Edits to a minibinder against a SUKH-4 immunity protein

The target was a SUKH-4 immunity family protein from Paenibacillus.

Target sequence: MLVSNQVIREFWEDEFIKYEENSLQKFGLSNETISFLTDVGLPNEEILKKNGINHYFYDSTNFDEKIINNEKYIIVGKQKDISDYYCIKCETDEFVILDGSNVVYINSSIRNYIIFEQICRSEFYKVKAYEEEEMMAAVSRMKEKFVLIEPEALAEGSYWDQYLFPYEIGFL

Starting binder: MSKDQVFLYLTIRLIELLISKAPPEDIEELKEYKEYVEYLYYNNYEVDEDAKDIYIDLLYYVRGYGAFLDWKKIVYDWKEEN

Computed backbone of the complex, before any changes:
């Protein structure tokens, strides 16, 4: 399933942090990621908060580099309440969370992460009552769409596996 | 066991897992959480808003300690036995 840049812009109401190619060149990001960041950007803190997302992305002047086990990561955002940093792994273009030395896989690219968040928000907006069966059905619909885009994102222990697990087991 | 009793029991198991991995500065809070959830469980009280808030906070600890797979195993082992 393909999600166009225009669909992404419309969902996030054109509320993006915009990036310039010259500002990104020094970080060693992939051409595809640079193209996405310059053509679309990343949702700004206000639109993320409106969608119940409790982290934010930096502008390019606040991107930082970190090396863990000889792997280079670009820190592009953080969680407001805990020590989670959102990073792009330079060698692979993978989007991950860093928490100290603990690396948690999110998606194969930051673009796919933005699409997954869009899907997640869209499915949860359809739920009128936060009842167990409706939440589990929403999760099932999300997973069907995730599989069409990036089935590896549902790998055991990944971010999305951890995020969806409470809903799958029906904990109130 | 009622649905609330299952929630409280598994939350206690989660707290025990987290205590086993916690740095010293987190131990006191986790022990306080355990005391409250045990109070509800052993008195057969219903899950209240505070117990739900504790559970949500514990999920942040799971990620921070890298304990998700251990937690997942605890839940699945319990389901297999019950």
């Amino acid at each position: 399933m393909l999600v166009s840049n225009q669909v992404i812009r419309e969902f996030w109401e054109d509320e993006f942090i915009k990036y310039e190619e010259n500002s990104l060149q020094k970080f060693g990001l992939s051409n595809e990621t640079i193209s996405f960041l310059t053509d679309v950007g990343l949702p700004n803190e206000e639109i993320l908060k409106k969608n119940g997302i409790n982290h934010y992305f930096y502008d390019s002047t606040n991107f930082d580099e970190k090396i863990i086990n000889n792997e280079k990561y670009i820190i592009v955002g953080k969680q407001k309440d805990i020590s989670d940093y959102y990073c792009i792994k330079c060698e692979t273009d993978e989007f991950v969370i860093l928490d100290g030395s603990n690396v948690v896989y999110i998606n194969s690219s930051i673009r796919n992460y933005i699409i997954f968040e869009q899907i997640c928000r869209s499915e949860f907006y359809k739920v009128k009552a936060y009842e167990e069966e409706e939440m589990m059905a929403a999760v099932s619909r999300m997973k069907e769409k995730f599989v069409l885009i990036e089935p590896e994102a549902l790998a055991e222990g990944s971010y999305w596996d951890q995020y969806l697990f409470p809903y799958e087991i029906g904990f109130l | 066991m009622s649905k609330d009793q299952v929630f409280l029991y598994l939350t206690i198991r989660l707290i025990e897992l987290l205590i086993s991995k916690a740095p010293p500065e987190d131990i006191e809070e986790l022990k306080e959480y355990k005391e409250y959830v045990e109070y509800l469980y052993y008195n057969n009280y219903e899950v209240d808003e505070d117990a739900k808030d504790i559970y949500i906070d514990l999920l942040y600890y799971v990620r921070g300690y890298g304990a998700f797979l251990d937690w997942k195993k605890i839940v699945y082992d319990w389901k297999e036995e019950n």

All structures and binding effects described here are computed estimates, and only experiments could confirm them.

The first variant carried W71F, in helix 4 of the binder, where the tryptophan rested against target F165. Once this edit was made, the predicted interaction with the target was strengthened. The phenylalanine kept the same partner, so the contacts did not explain the gain, though a smaller ring may have fitted more comfortably. This variant became the reference, the best design so far and the base for further edits.

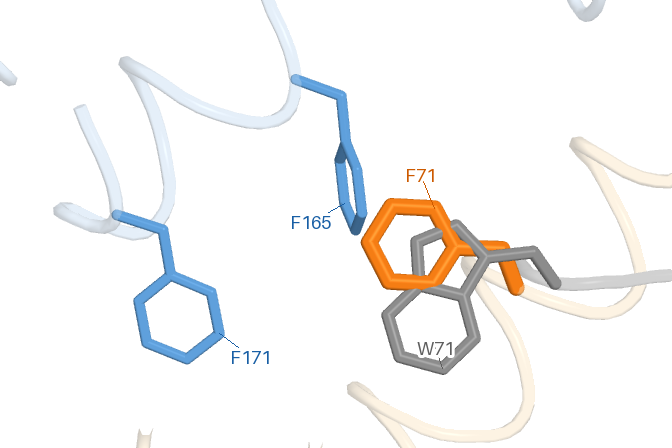
W71F beside target F165 and F171, with the old side chain in gray, the new one in orange and target residues in blue. Here and below, any dashes link polar atoms that lie close in one sampled model; some don't hold up in repeat predictions, and the text doesn't count them.

L10N changed a helix 1 leucine that lay against target F171. For this variant, the interface was predicted to bind worse, and the edit was set aside. The asparagine still reached F171. A polar amide is generally a poorer partner for an aromatic ring than leucine is, which may have mattered in this setting.

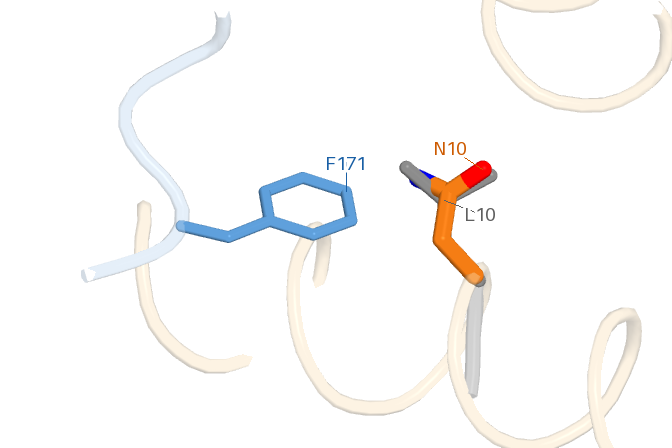
L10N with target F171.

Y39E and G64R came together. Binder Y39, in helix 2, had no lasting contact with the target, while G64, in helix 3, formed a backbone hydrogen bond to target N102. With both edits, the modelled association seemed to improve, and the pair entered the reference. E39 stayed out of the interface, and R64 just grazed target D99. A positive charge near that aspartate was a plausible benefit, and glycine is also a weak helix former, but neither edit was tested alone.

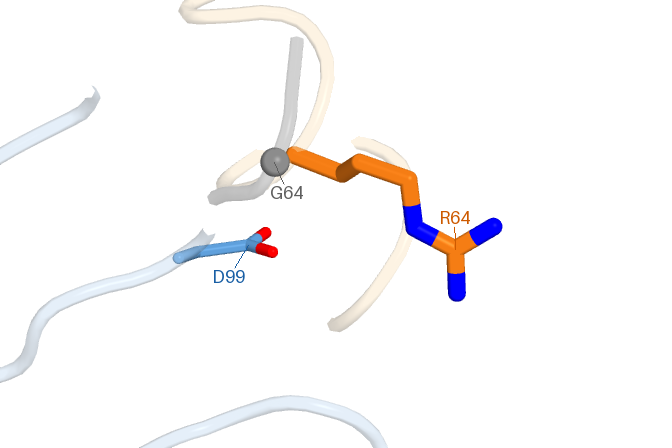
G64R with target D99.

The next variant combined Y55M, K72I and V75L. In helix 3, binder Y55 lay against target P166, F171 and L172. In helix 4, K72 formed salt bridges with target E156 and D161 and leaned on F165, while V75 touched target F165 and I169. Together the edits probably impaired predicted binding severely, and they were dropped. The variant could not be placed reliably on the target, so its contacts were unknown. Losing an aromatic ring, losing a positive charge or crowding the valine's site could each have contributed.

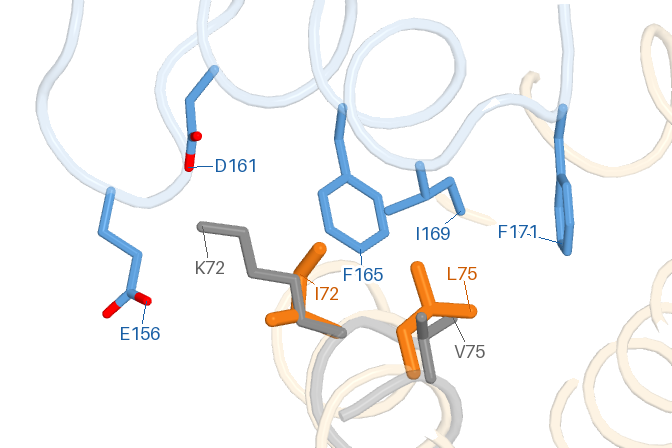
V75L and K72I, drawn in the reference's pose, with target E156, D161, F165, I169 and F171.

F68M replaced a helix 4 ring that nestled against target G157, D161, Q162 and F165. The edit appeared to impair modelled binding greatly and was not kept. Methionine reached only Q162 and F165, and the salt bridge from binder K72 to target E156 also disappeared. Hydrophobic character alone was evidently not enough. The broad, rigid ring probably covered this surface, and steadied the neighboring contacts, in a way that a flexible chain could not.

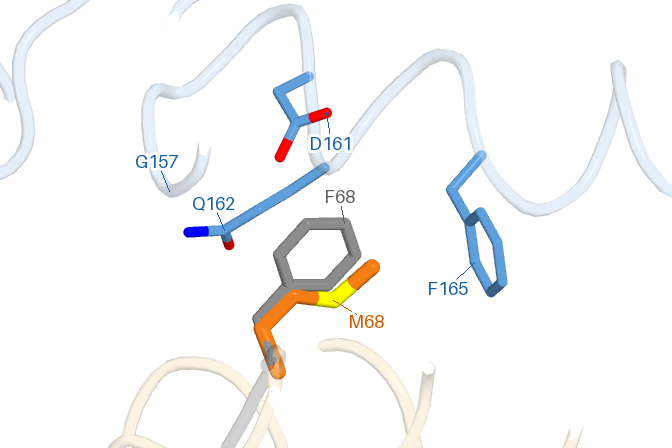
F68M with target G157, D161, Q162 and F165.

E80K reversed a charge in helix 4, at a position with no regular partner on the target. Predicted binding under this edit was preserved, and the reference stood. The lysine found no partner either, so it was probably too distant from the target's acidic residues to help.

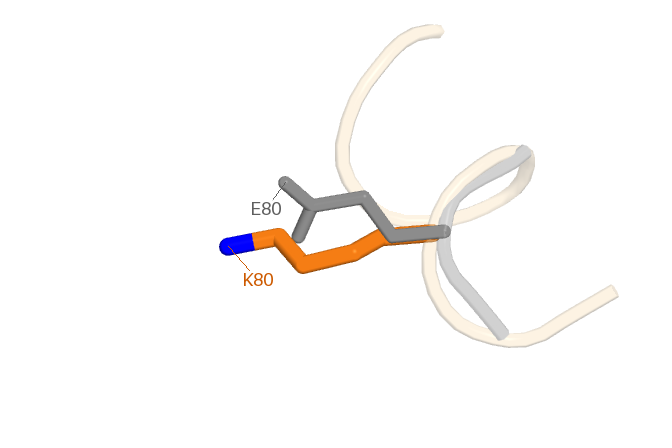
E80K, with no target residue near enough to draw.

K3R, L10N and Y55F were then made together. In helix 1, binder K3 formed a salt bridge with target E132 and L10 touched target F171, while Y55 in helix 3 met target P166, F171 and L172. Once these edits were made, the computed interaction was strengthened, and all three were carried forward. R3 gave up the salt bridge and only brushed target Y130 and G170, whereas N10 and F55 kept their predecessors' partners. Target F171 also gained a contact with binder V6 and a hydrogen bond from binder K52 to its backbone.

Removing the tyrosine hydroxyl may have let the binder settle more closely around this hydrophobic patch, but no single edit could be credited. L10N had lowered predicted binding by itself, so either its cost was outweighed here or its effect depended on the other changes.

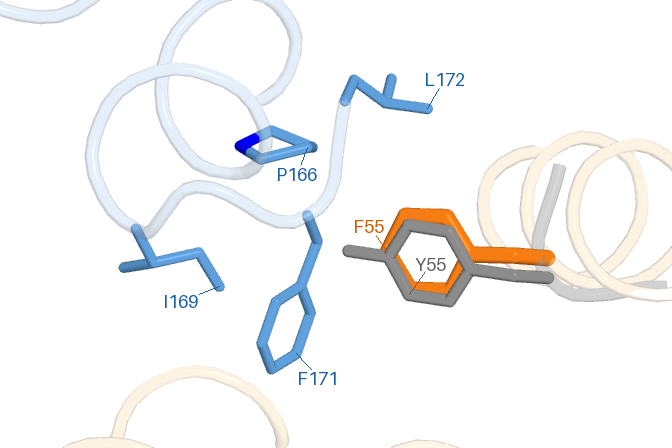
Y55F with target P166, I169, F171 and L172.

F68S put a small polar residue in place of the ring lying against target G157, D161, Q162 and F165. For this variant, the interface was predicted to bind far worse, and F68 was retained. No dependable bound arrangement emerged. Serine could cover little of the vacated surface, and together with the methionine result this suggested a need for both the size and the shape of phenylalanine.

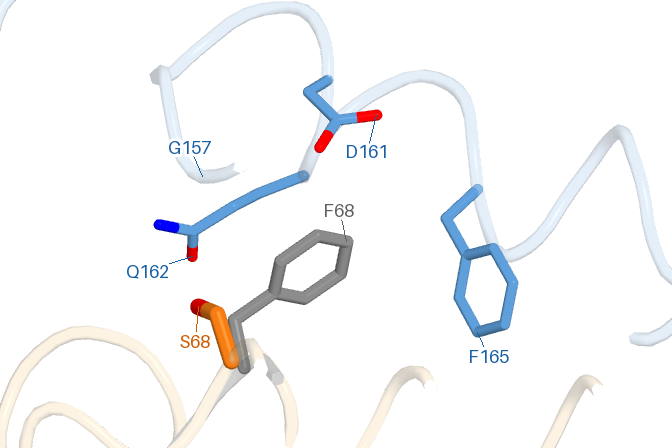
F68S, drawn in the reference's pose, with target G157, D161, Q162 and F165.

Y41F removed a hydroxyl from a helix 2 residue outside the interface. With this edit, the predicted association seemed to hold, and the reference was unchanged. F41 did not engage the target either. The same substitution had been part of a gain at binder position 55, but here there was presumably no target surface for it to affect.

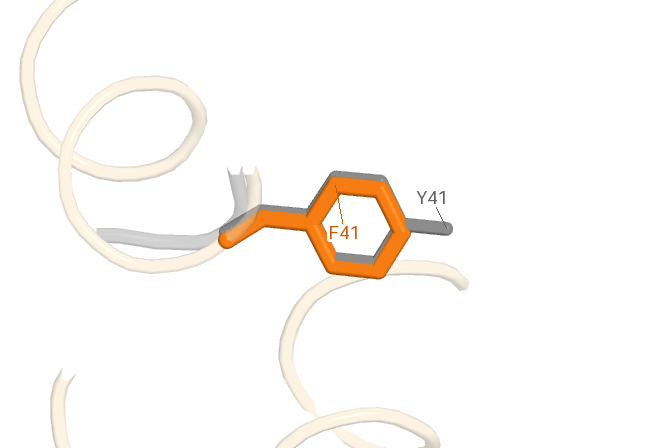
Y41F, with no target residue close enough to show.

N44D altered a binder loop residue that made no consistent target contact. It probably made no difference to computed binding and was not adopted. The aspartate also stayed clear of the target, which likely left its new charge with little to attract or repel.

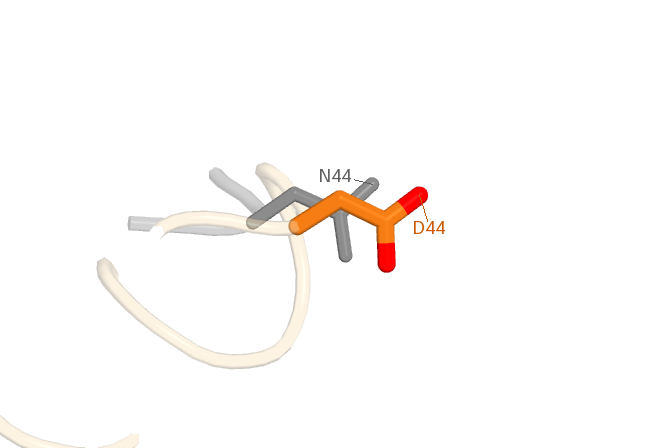
N44D, with no target residue within drawing range.

D4R reversed a charge in helix 1, where the aspartate had no stable hold on the target. The edit appeared to have no effect on predicted binding, so D4 remained. The arginine formed no lasting contact, even though binder V6 and F7 nearby touched target F171. Neighbors along a helix point in different directions, so closeness in sequence does not ensure a place in the interface.

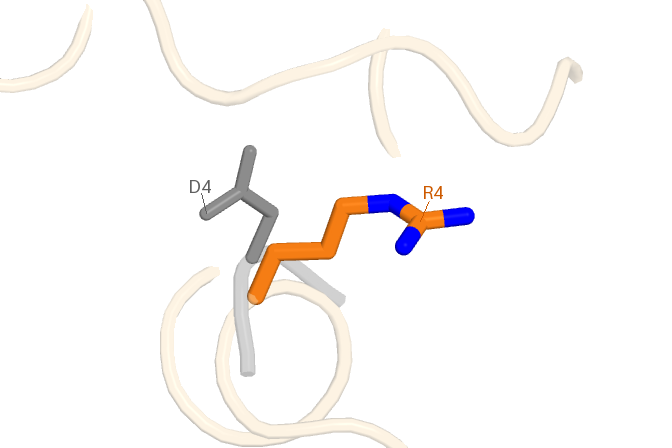
D4R, with no target residue near enough to appear.

R64Y was paired with Y76L. In the current reference, binder R64 formed a salt bridge with target D99, and Y76, in helix 4, rested on target F165. Predicted binding under these edits was heavily impaired, and both were discarded. Y64 still touched D99 but could offer no opposite charge, and L76 met F165 without an aromatic ring. Binder K52 lost its hydrogen bond to the target F171 backbone, while binder R3 picked up contacts with target E132 and G170. The lost charge pair and the lost ring were both plausible causes, and this variant could not separate them.

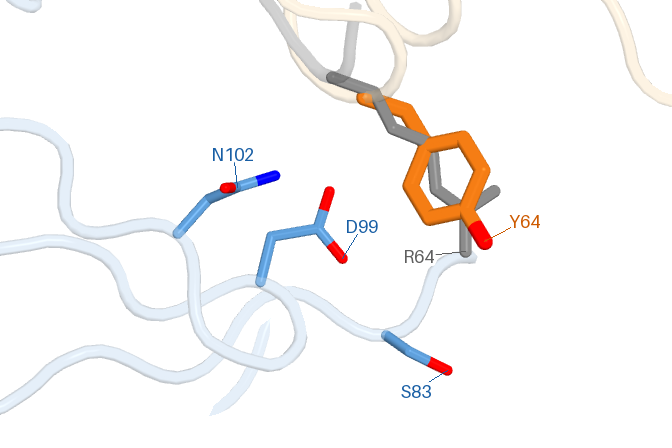
R64Y with target S83, D99 and N102.

Y41F returned alongside Y42E, both at helix 2 positions that did not engage the target. Once they were made, the modelled interaction was preserved at about the reference's level, and neither was taken up. Both new side chains remained outside the interface. Binder I56 gained a contact with target L172, which apparently added little.

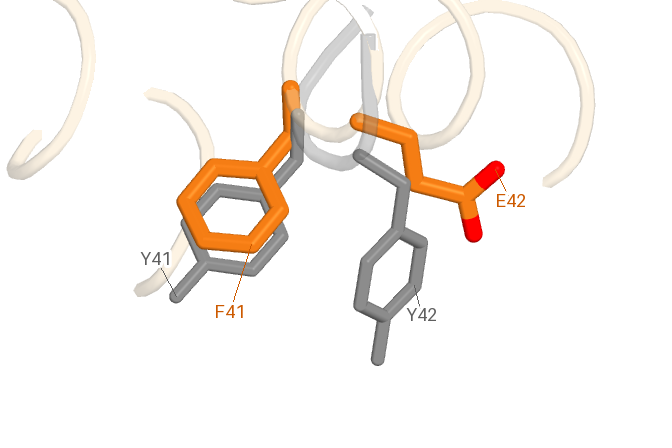
Y41F and Y42E, with no target residue close enough to draw.

E46D shortened an acidic side chain in a binder loop that had no regular contact there with the target. For this variant, the interface was predicted to bind no differently, and E46 stayed. The aspartate kept the charge and likewise had no partner, so there was probably little for the target to sense.

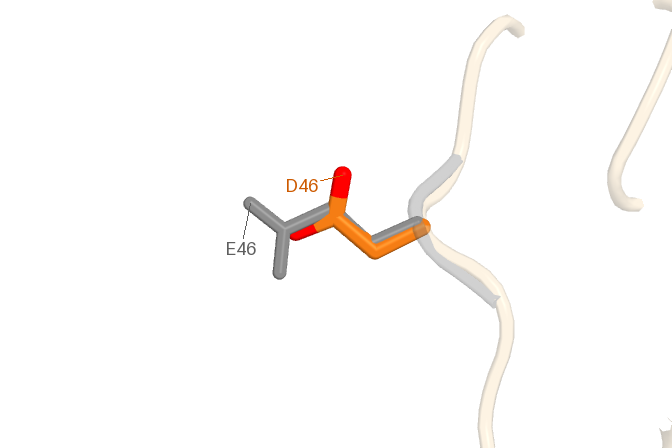
E46D, with no target residue in range to be shown.

D26E in helix 2 and A51V in helix 3 each enlarged a residue that lacked a consistent target contact. With these edits, the computed association seemed to hold, and the reference stood. The added bulk did not bring either residue into the interface. Binder R3 came to touch target E132, with no evident benefit.

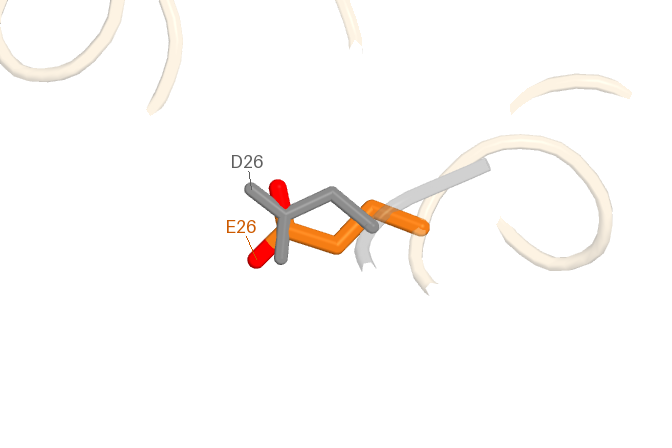
D26E, with no target residue near enough to include.

K72E and K79A both lay in helix 4. Binder K72 paired with target E156 and D161 and lay along F165, whereas K79 only skimmed target I169. The edits probably impaired predicted binding severely and were not kept. The variant had no trustworthy placement on the target. Setting a glutamate beside acidic residues would replace attraction with repulsion, making K72E the likelier cause. That reading fitted the earlier variant containing K72I, although position 72 was never changed alone.

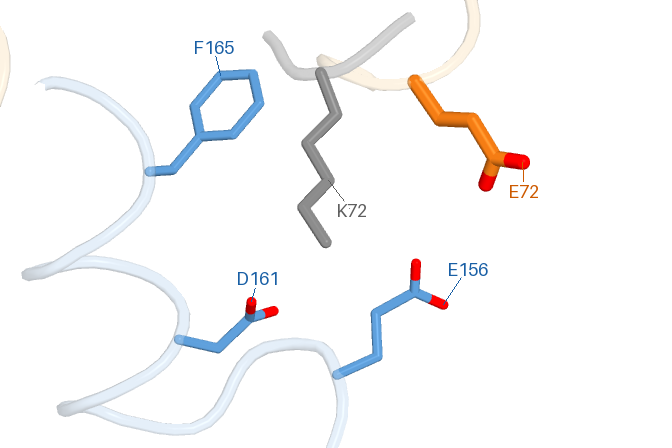
K72E, drawn in the reference's pose, with target E156, D161 and F165.

The best design overall was the reference established by K3R, L10N and Y55F, which also carried W71F, Y39E and G64R. It was predicted to bind far better than the starting binder, and its interface was modelled with confidence.

Final binder: MSRDQVFLYNTIRLIELLISKAPPEDIEELKEYKEYVEELYYNNYEVDEDAKDIFIDLLYYVRRYGAFLDFKKIVYDWKEEN

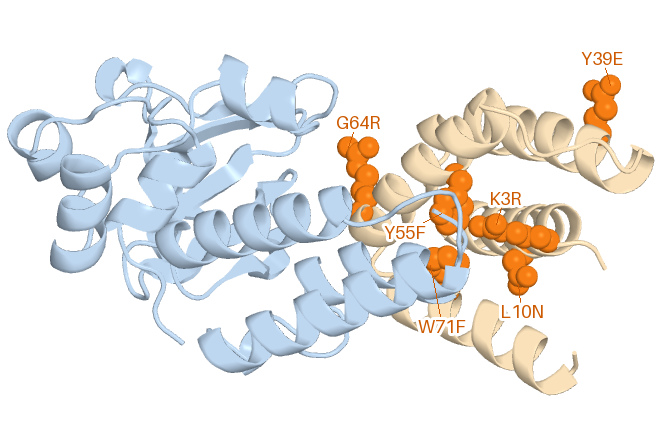
The whole final complex, with the target in pale blue, the binder in pale orange and side chains that differ from the start as orange spheres.

The predictions favored a binder that covered the target's exposed hydrophobic residues and answered the nearby acids with positive charges. Around target F165, helix 4 supplied F68, F71, K72, V75 and Y76. The clearest preferences were for phenylalanine over methionine or serine at 68, and over tryptophan at 71. Around target P166, F171 and L172, the favored design used an aromatic ring at binder position 55, supported by V6, F7, N10 and L59, with K52 hydrogen bonding to the F171 backbone. Evidence from combined edits favored lysine at 72, facing target E156 and D161, and arginine at 64, facing target D99. Binder R63 paired with target D84 and binder Y60 touched target I82, though neither was varied.

The predictions argued against giving up the ring at binder position 68, against introducing asparagine at 10 on its own, and, less directly, against removing the charges at 64 and 72 or the rings at 55 and 76. Edits confined to positions outside the interface, such as 4, 26, 41, 42, 44, 46, 51 and 80, were tolerated but brought no predicted gain.